Mutating a nanobody against a Hanseniaspora Cx9C protein

Target sequence: MSQQYSNDQDNFLNDLISNEILKNCSKENMALQQCVSINQLYKTGNNGKCVDEHIKYNDCVKNIKSIQGIMNNCKNLLQNYQSCIMTKQQEYFNETDEKEKKQKQLDASKVCFKELNELRECSIKQLK

Starting nanobody: EVQLVESGGGLVQAGGSLRLSCVASGIYLFFSRVAWYRQPPGNERDWVATIRGTSITYADSVKGRFTVSRDNAKNTLYLQMNSLEPEDTATYYCWDELHLIWGQGTLVTVSS

The target was the IMS import disulfide relay-system CHCH-CHCH-like Cx9C domain-containing protein from Hanseniaspora, and the site was largely helical. The binder's CDR1 loop lay against target Leu13, Ile17, Met71 and Leu78, CDR2 against target Asp10 and Asn14, and CDR3 against target Ile21, Val36, His54 and Tyr57.

All structures and outcomes here were computed, not measured. Numbering is sequential along each chain, and residues are the binder's unless marked as the target's. Each design mutated the incumbent, the best design so far, and was compared with it.

Design 1. Serine in place of Arg52, leucine in place of Thr54 and Thr57, and phenylalanine in place of Leu100 appeared to disfavor predicted binding strongly. Arg52 had formed a salt bridge with target Asp15, and Thr54 had hydrogen-bonded to target Asp10. Neither replacement side chain could do the same, but without a reliable model of the complex the cause stayed uncertain.

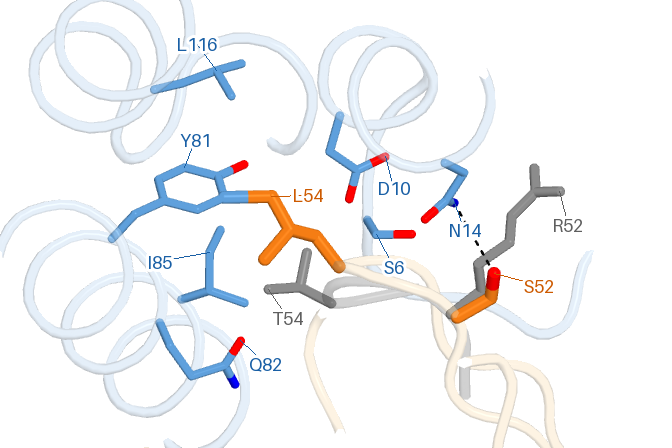
Leucine in place of Thr54 and serine in place of Arg52 near target Asp10 and Asn14, with old side chains gray, new ones orange and target residues blue. The close-ups each come from a single predicted structure, whose polar contacts are dashed; only those that persist from model to model count as bonds in the text.

Design 2. The verdict on methionine in place of Phe30 and Ile56, serine in place of Thr54 and lysine in place of Thr57 was improved predicted binding. Met30 still touched target Leu78, though not target Leu13, and Ser54 preserved the hydrogen bonding to target Asp10. Met56 only grazed the target, and Lys57 found no lasting partner. These contacts did not explain the gain, but the design became the incumbent.

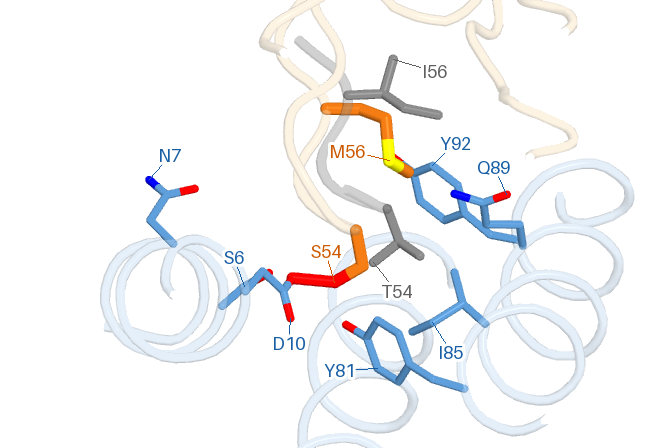
Serine in place of Thr54 and methionine in place of Ile56, with target Asp10, Ile85 and Gln89.

Design 3. With aspartate in place of Tyr28, lysine in place of Arg52, threonine in place of Ser54 and alanine in place of Met56, predicted binding weakened. Asp28 traded packing on target Met71 for a salt bridge with target Lys75, and Lys52 kept the bridge to target Asp15. However, the binder shifted, and His99 lost target His54 and Tyr57. Disturbing CDR3 may have outweighed the new charge pair.

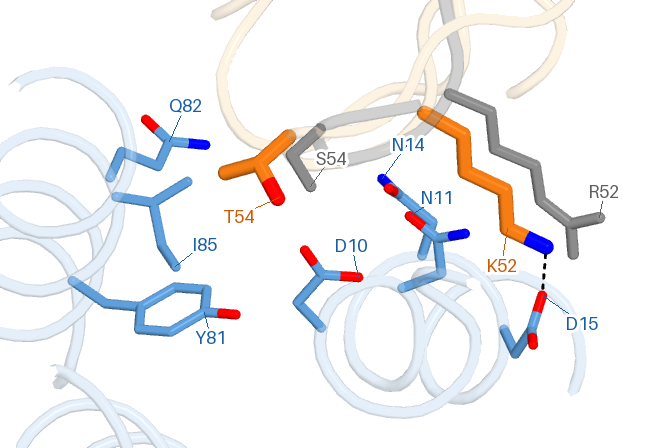
Threonine in place of Ser54 and lysine in place of Arg52, with target Asp10, Asn14 and Asp15.

Design 4. Taken together, arginine in place of Phe31 and Ser55 and lysine in place of Arg52 and Ser54 sharply lowered predicted binding. No dependable binding position emerged. Phe31 had sat among target Leu13, Ile17, Ile67 and Met71, a nonpolar patch where burying a charge would probably be costly.

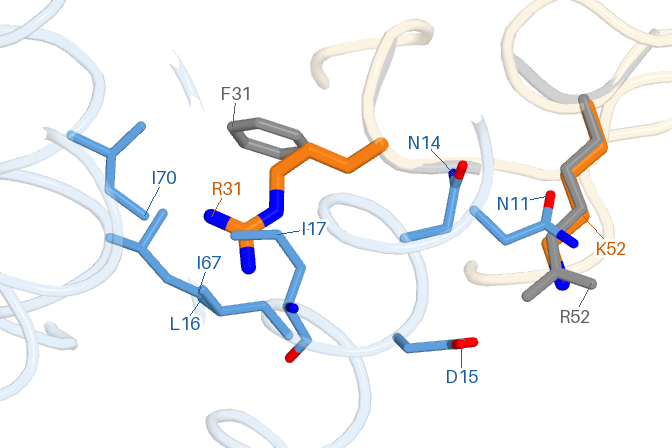
Arginine in place of Phe31 and lysine in place of Arg52, overlaid on the incumbent's pose near target Asp15, Ile17 and Ile67.

Design 5. The verdict on tyrosine in place of Ile27, aspartate in place of Ser55, valine in place of Leu98 and leucine in place of Ile101 was greatly reduced predicted binding. The shorter Val98 no longer reached target Ile21, and Leu101 lost target Asn47. Backbone hydrogen bonds from Phe31 to target Asn14 and from Ser54 to target Asp10 also disappeared, perhaps because Asp55 brought negative charge to an acidic region.

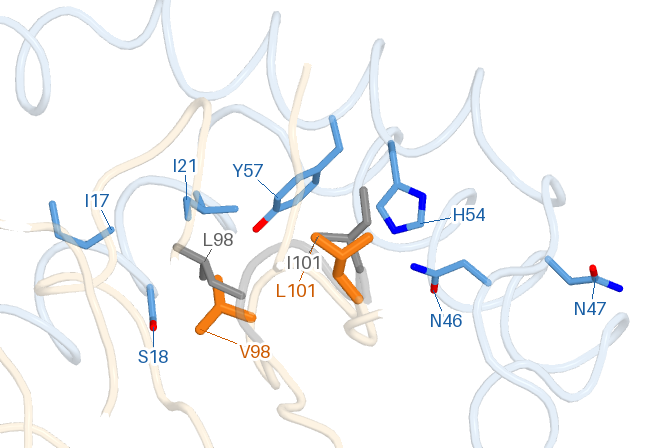
Valine in place of Leu98 and leucine in place of Ile101, with target Ile21, Asn47 and His54.

Design 6. Once proline stood in place of Ile27, serine in place of Arg52, aspartate in place of Ser55 and glutamine in place of Leu98, predicted binding was far weaker. The complex could not be modelled with confidence. Plausible costs included a constrained CDR1 backbone, removal of the bridge to target Asp15, and a polar group where Leu98 had met target Ile21.

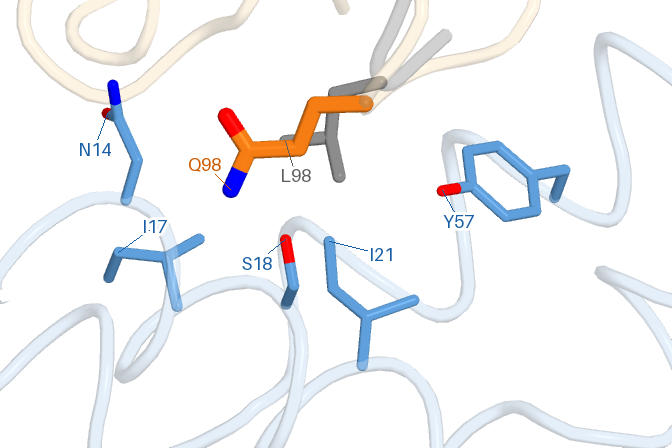
Glutamine in place of Leu98, with target Ile17, Ile21 and Tyr57.

Design 7. Threonine in place of Gly26, alanine in place of Ser55, arginine in place of Leu98 and methionine in place of Leu100 appeared to disfavor predicted binding. The binder moved, and Thr26 lacked glycine's backbone hydrogen bond to target Asn58. Arg98 gave up target Ile21 but touched target Ile17 and hydrogen-bonded to target Asn14 and Ser18. Met100 kept leucine's contacts. No single culprit could be identified.

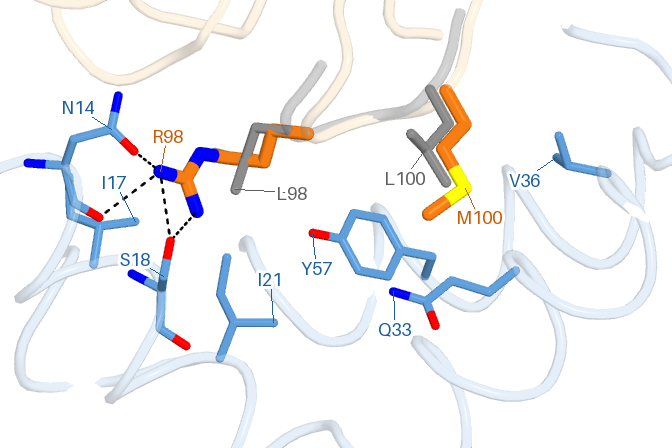
Methionine in place of Leu100 and arginine in place of Leu98, with target Asn14, Ser18 and Val36.

Design 8. The verdict on arginine in place of Tyr28 and Leu98 and isoleucine in place of Gly53 was improved predicted binding. Arg28 stayed against target Met71. Where glycine had offered little, Ile53 packed against target Leu13 and made a backbone hydrogen bond to target Gln82. Arg98 reached target Asn14 while lying along target Ile17 and Ile21. In the shifted pose, Met30 also hydrogen-bonded to target Gln82, and Ser55 to target Asp10. Since Arg98 had appeared in design 7 too, its companions evidently mattered. This became the incumbent.

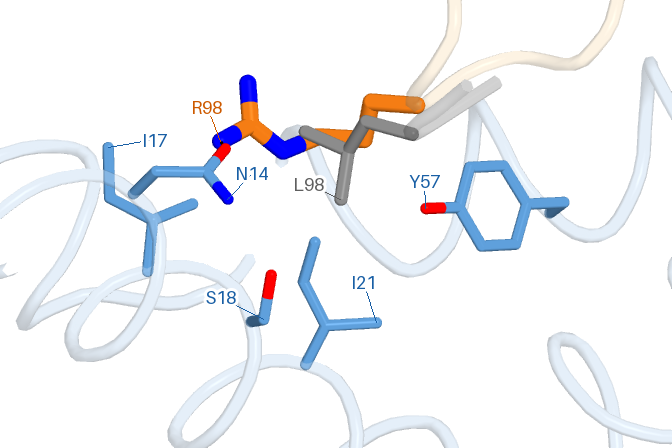
Arginine in place of Leu98, with target Asn14, Ile17 and Ile21.

Design 9. With asparagine in place of Ser54, glycine in place of Ser55, lysine in place of Arg98 and leucine in place of Ile101, predicted binding weakened. Asn54 found hydrogen bonds to target Asp8 and the backbone of target Asp10, but Gly55 lost serine's hold on that aspartate. Lys98 retained target Asn14 while losing target Ile21. Either loss could have contributed.

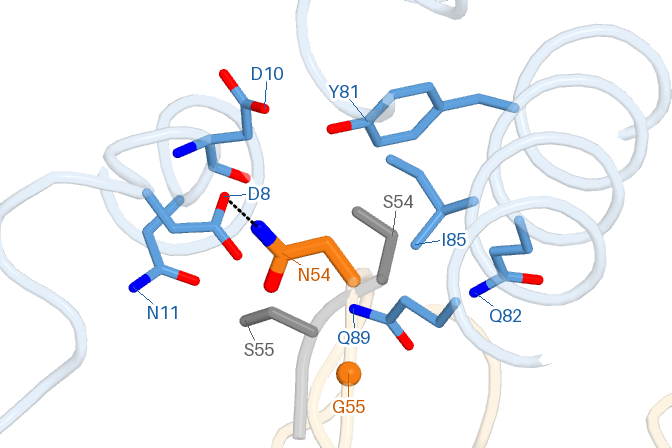
Asparagine in place of Ser54 and glycine in place of Ser55, with target Asp8 and Asp10.

Design 10. Glycine in place of Phe31 and Ser54, lysine in place of Arg98 and isoleucine in place of Leu100 together lowered predicted binding. Gly31 vacated the patch around target Leu13, Met71 and Leu78, and Gly54 held target Asp10 by backbone alone. Lys98 again missed target Ile21, while Ile100 exchanged target Gln33 and Val36 for target Tyr57. Thinner packing was a likely cause.

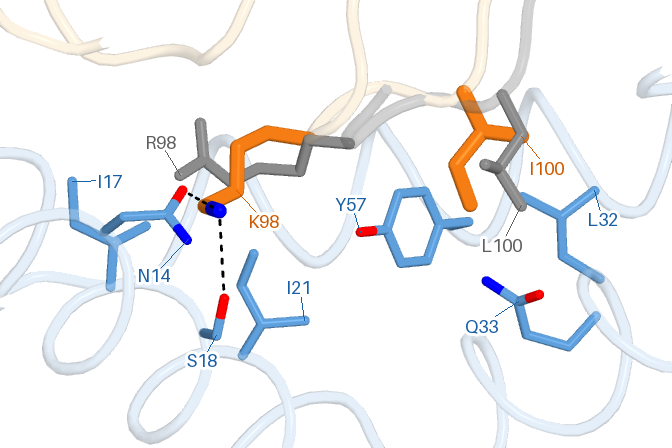
Lysine in place of Arg98 and isoleucine in place of Leu100, with target Ile21, Leu32 and Tyr57.

Design 11. The verdict on valine in place of Phe31, aspartate in place of Ile53 and leucine in place of Ser55 was a steep fall in predicted binding. Val31 still met target Ile17 and Met71. Asp53 hydrogen-bonded to target Asn14 but abandoned target Leu13 and Gln82, and both Leu55 and Ser54 lost hydrogen bonding to target Asp10. Swapping polar and nonpolar character in CDR2 had probably mismatched the loop to its partners.

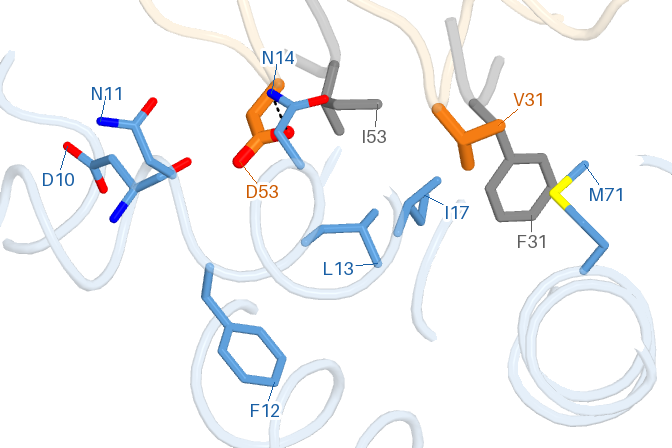
Aspartate in place of Ile53 and valine in place of Phe31, with target Leu13, Asn14 and Met71.

Design 12. When serine was introduced in place of Phe31 and Ile53, leucine in place of Arg52 and methionine in place of Leu100, predicted binding was severely weakened. No trustworthy complex resulted. Phe31 and Ile53 had both covered target Leu13, and small polar serines were presumably poor substitutes on that surface.

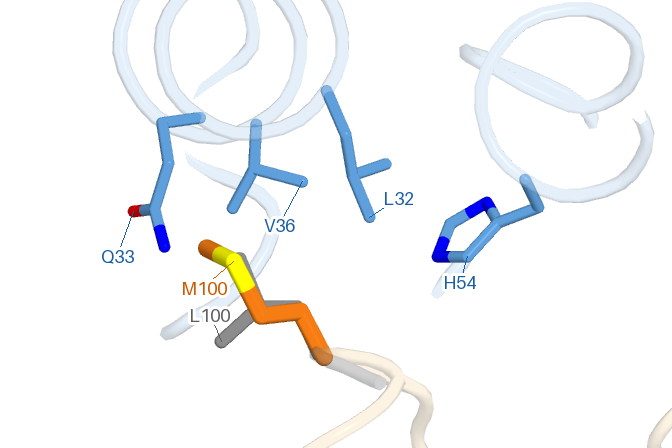
Methionine in place of Leu100, overlaid on the incumbent's pose near target Leu32, Gln33 and Val36.

Design 13. Tyrosine in place of Arg33 and Leu100, histidine in place of Arg52 and isoleucine in place of Met56 appeared to disfavor predicted binding strongly. The binder's placement was again uncertain. Arg33 had touched target Asn14, and Leu100 had fitted against target Leu32, Gln33 and Val36. As in design 1, a ring at position 100 may have been too bulky.

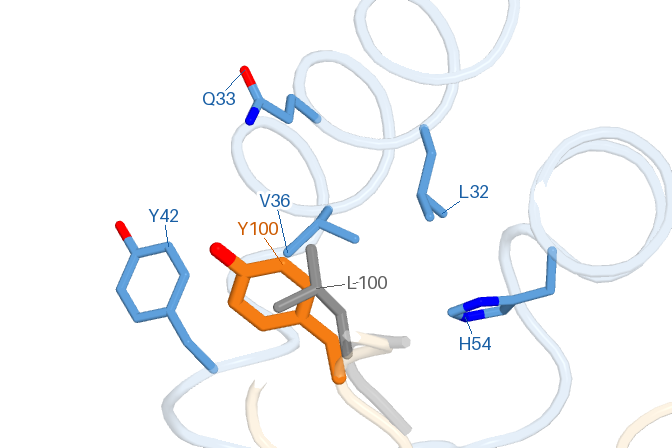
Tyrosine in place of Leu100, with target Leu32, Gln33 and Val36.

Design 14. The verdict on alanine in place of Arg52, valine in place of Ser54, threonine in place of Ser55 and leucine in place of Ile101 was reduced predicted binding. Ala52 lost arginine's hydrogen bond to target Asn7. Thr55 preserved the hydrogen bonding to target Asp10, but Val54, lacking a hydroxyl, could bond to it only through the backbone. That may have mattered, as may Met30 losing its bond to target Gln82.

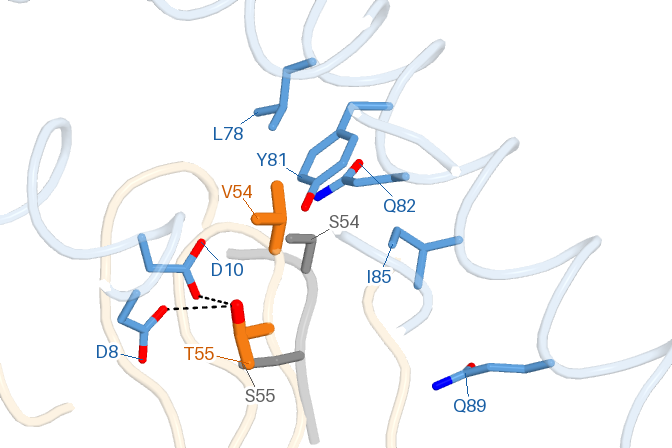
Valine in place of Ser54 and threonine in place of Ser55, with target Asp10 and Tyr81.

Design 15. With leucine in place of Phe31, glycine in place of Ser55, serine in place of Lys57 and alanine in place of Arg98, predicted binding weakened. Leu31 touched target Ile17 and Met71, Gly55 gave up hydrogen bonding to target Asp10, and Ala98 kept only its backbone bond to target Tyr57. The binder shifted, and peripheral gains, such as Ser57 against target Gln4, apparently did not compensate.

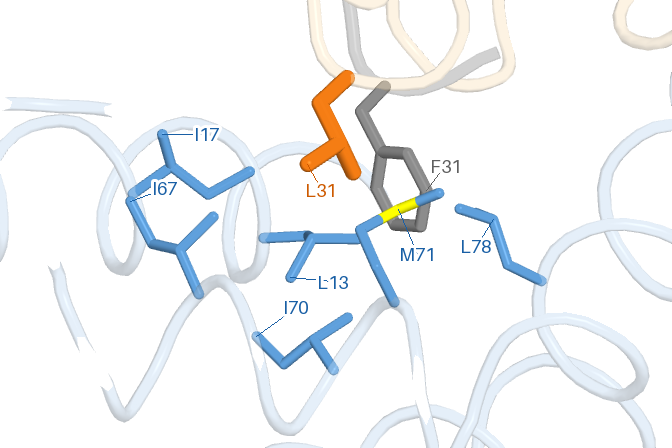
Leucine in place of Phe31, with target Leu13, Ile17 and Met71.

Design 16. Taken together, leucine in place of Arg28, aspartate in place of Ser54, serine in place of His99 and valine in place of Ile101 lowered predicted binding. Leu28 added packing against target Val61 and Lys62, while Ser99 and Val101 kept their predecessors' contacts. Asp54 left target Asp10 for the backbone of target Phe12 and Leu13. Repulsion between the aspartates may have displaced the binder, whose Met30 lost target Lys75 and Gln82.

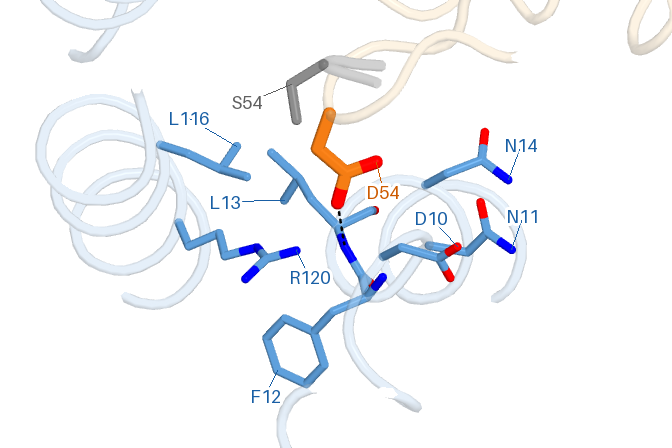
Aspartate in place of Ser54, with the old binder overlaid on the new pose near target Asp10, Phe12 and Leu13.

Design 17. The verdict on leucine in place of Phe31, isoleucine in place of Met56 and histidine in place of Arg98 was reduced predicted binding. Leu31 remained on the nonpolar patch, and Ile56 still met target Gln89. His98, however, reached none of target Asn14, Ile17 and Ile21, and Ser55 lost its hydrogen bonding to target Asp10. These losses offered a plausible explanation.

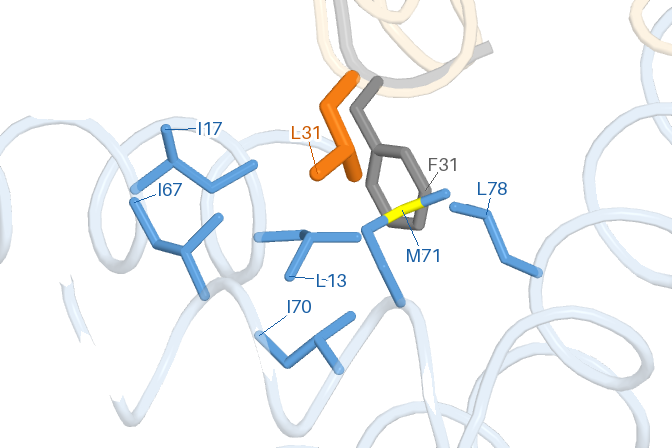
Leucine in place of Phe31, with target Ile17, Met71 and Leu78.

Design 18. When phenylalanine was introduced in place of Leu29, isoleucine in place of Phe31 and Val34, and alanine in place of Arg52, predicted binding improved. Ile31 sat against target Ile17 and Met71, while Phe29, Ile34 and Ala52 had no persistent target partners. Arg98 lost target Ile21, but Arg28 gained hydrogen bonds to the backbone of target Val61 and Lys62. The mutations may have reshaped CDR1, though none could be credited individually. This became the incumbent.

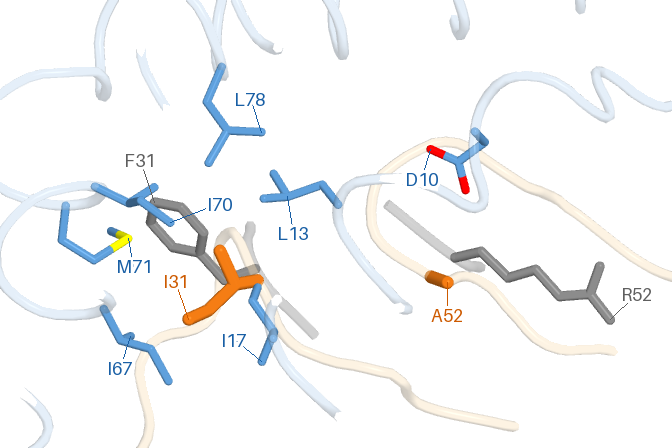
Isoleucine in place of Phe31 and alanine in place of Arg52, with target Asp10, Ile17 and Met71.

Design 18, which carried forward the mutations of designs 2 and 8, was the best overall. It had a confidently modelled interface and was predicted to bind far better than the starting nanobody.

Final sequence: EVQLVESGGGLVQAGGSLRLSCVASGIRFMISRIAWYRQPPGNERDWVATIAISSMKYADSVKGRFTVSRDNAKNTLYLQMNSLEPEDTATYYCWDERHLIWGQGTLVTVSS

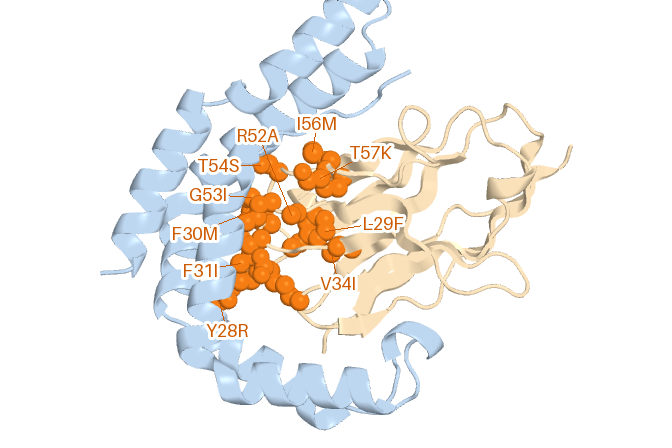
The whole final complex, with the target pale blue, the binder pale orange and side chains that differ from the start as orange spheres.

Because mutations always came in groups, the lessons were inferences. In CDR1, the predictions favored Arg28 reaching the backbone of target Val61 and Lys62, and nonpolar Met30 and Ile31 covering the patch around target Ile17, Met71 and Leu78. Phenylalanine also served at position 31, but nonpolar character was no guarantee, since designs with leucine or valine there lost ground.

In CDR2, they favored Ile53 against target Leu13, small hydroxyl-bearing serines at 54 and 55 for target Asp10, and Met56 against target Ile85, Met86 and Gln89. The salt bridge from Arg52 proved dispensable in the final context.

In CDR3, they favored arginine at 98, long enough to cross target Ile17 and hydrogen-bond to target Asn14 and Ser18, and leucine at 100 against target Leu32, Gln33 and Val36. Every design that replaced Leu100 fared worse. Trp95 and framework Trp102, against target Tyr42, were never varied.

The predictions argued against aspartate at positions 53 to 55, glycine or polar side chains at 31, aromatic rings at 100, and new contacts bought by pulling CDR2 away from target Asp10.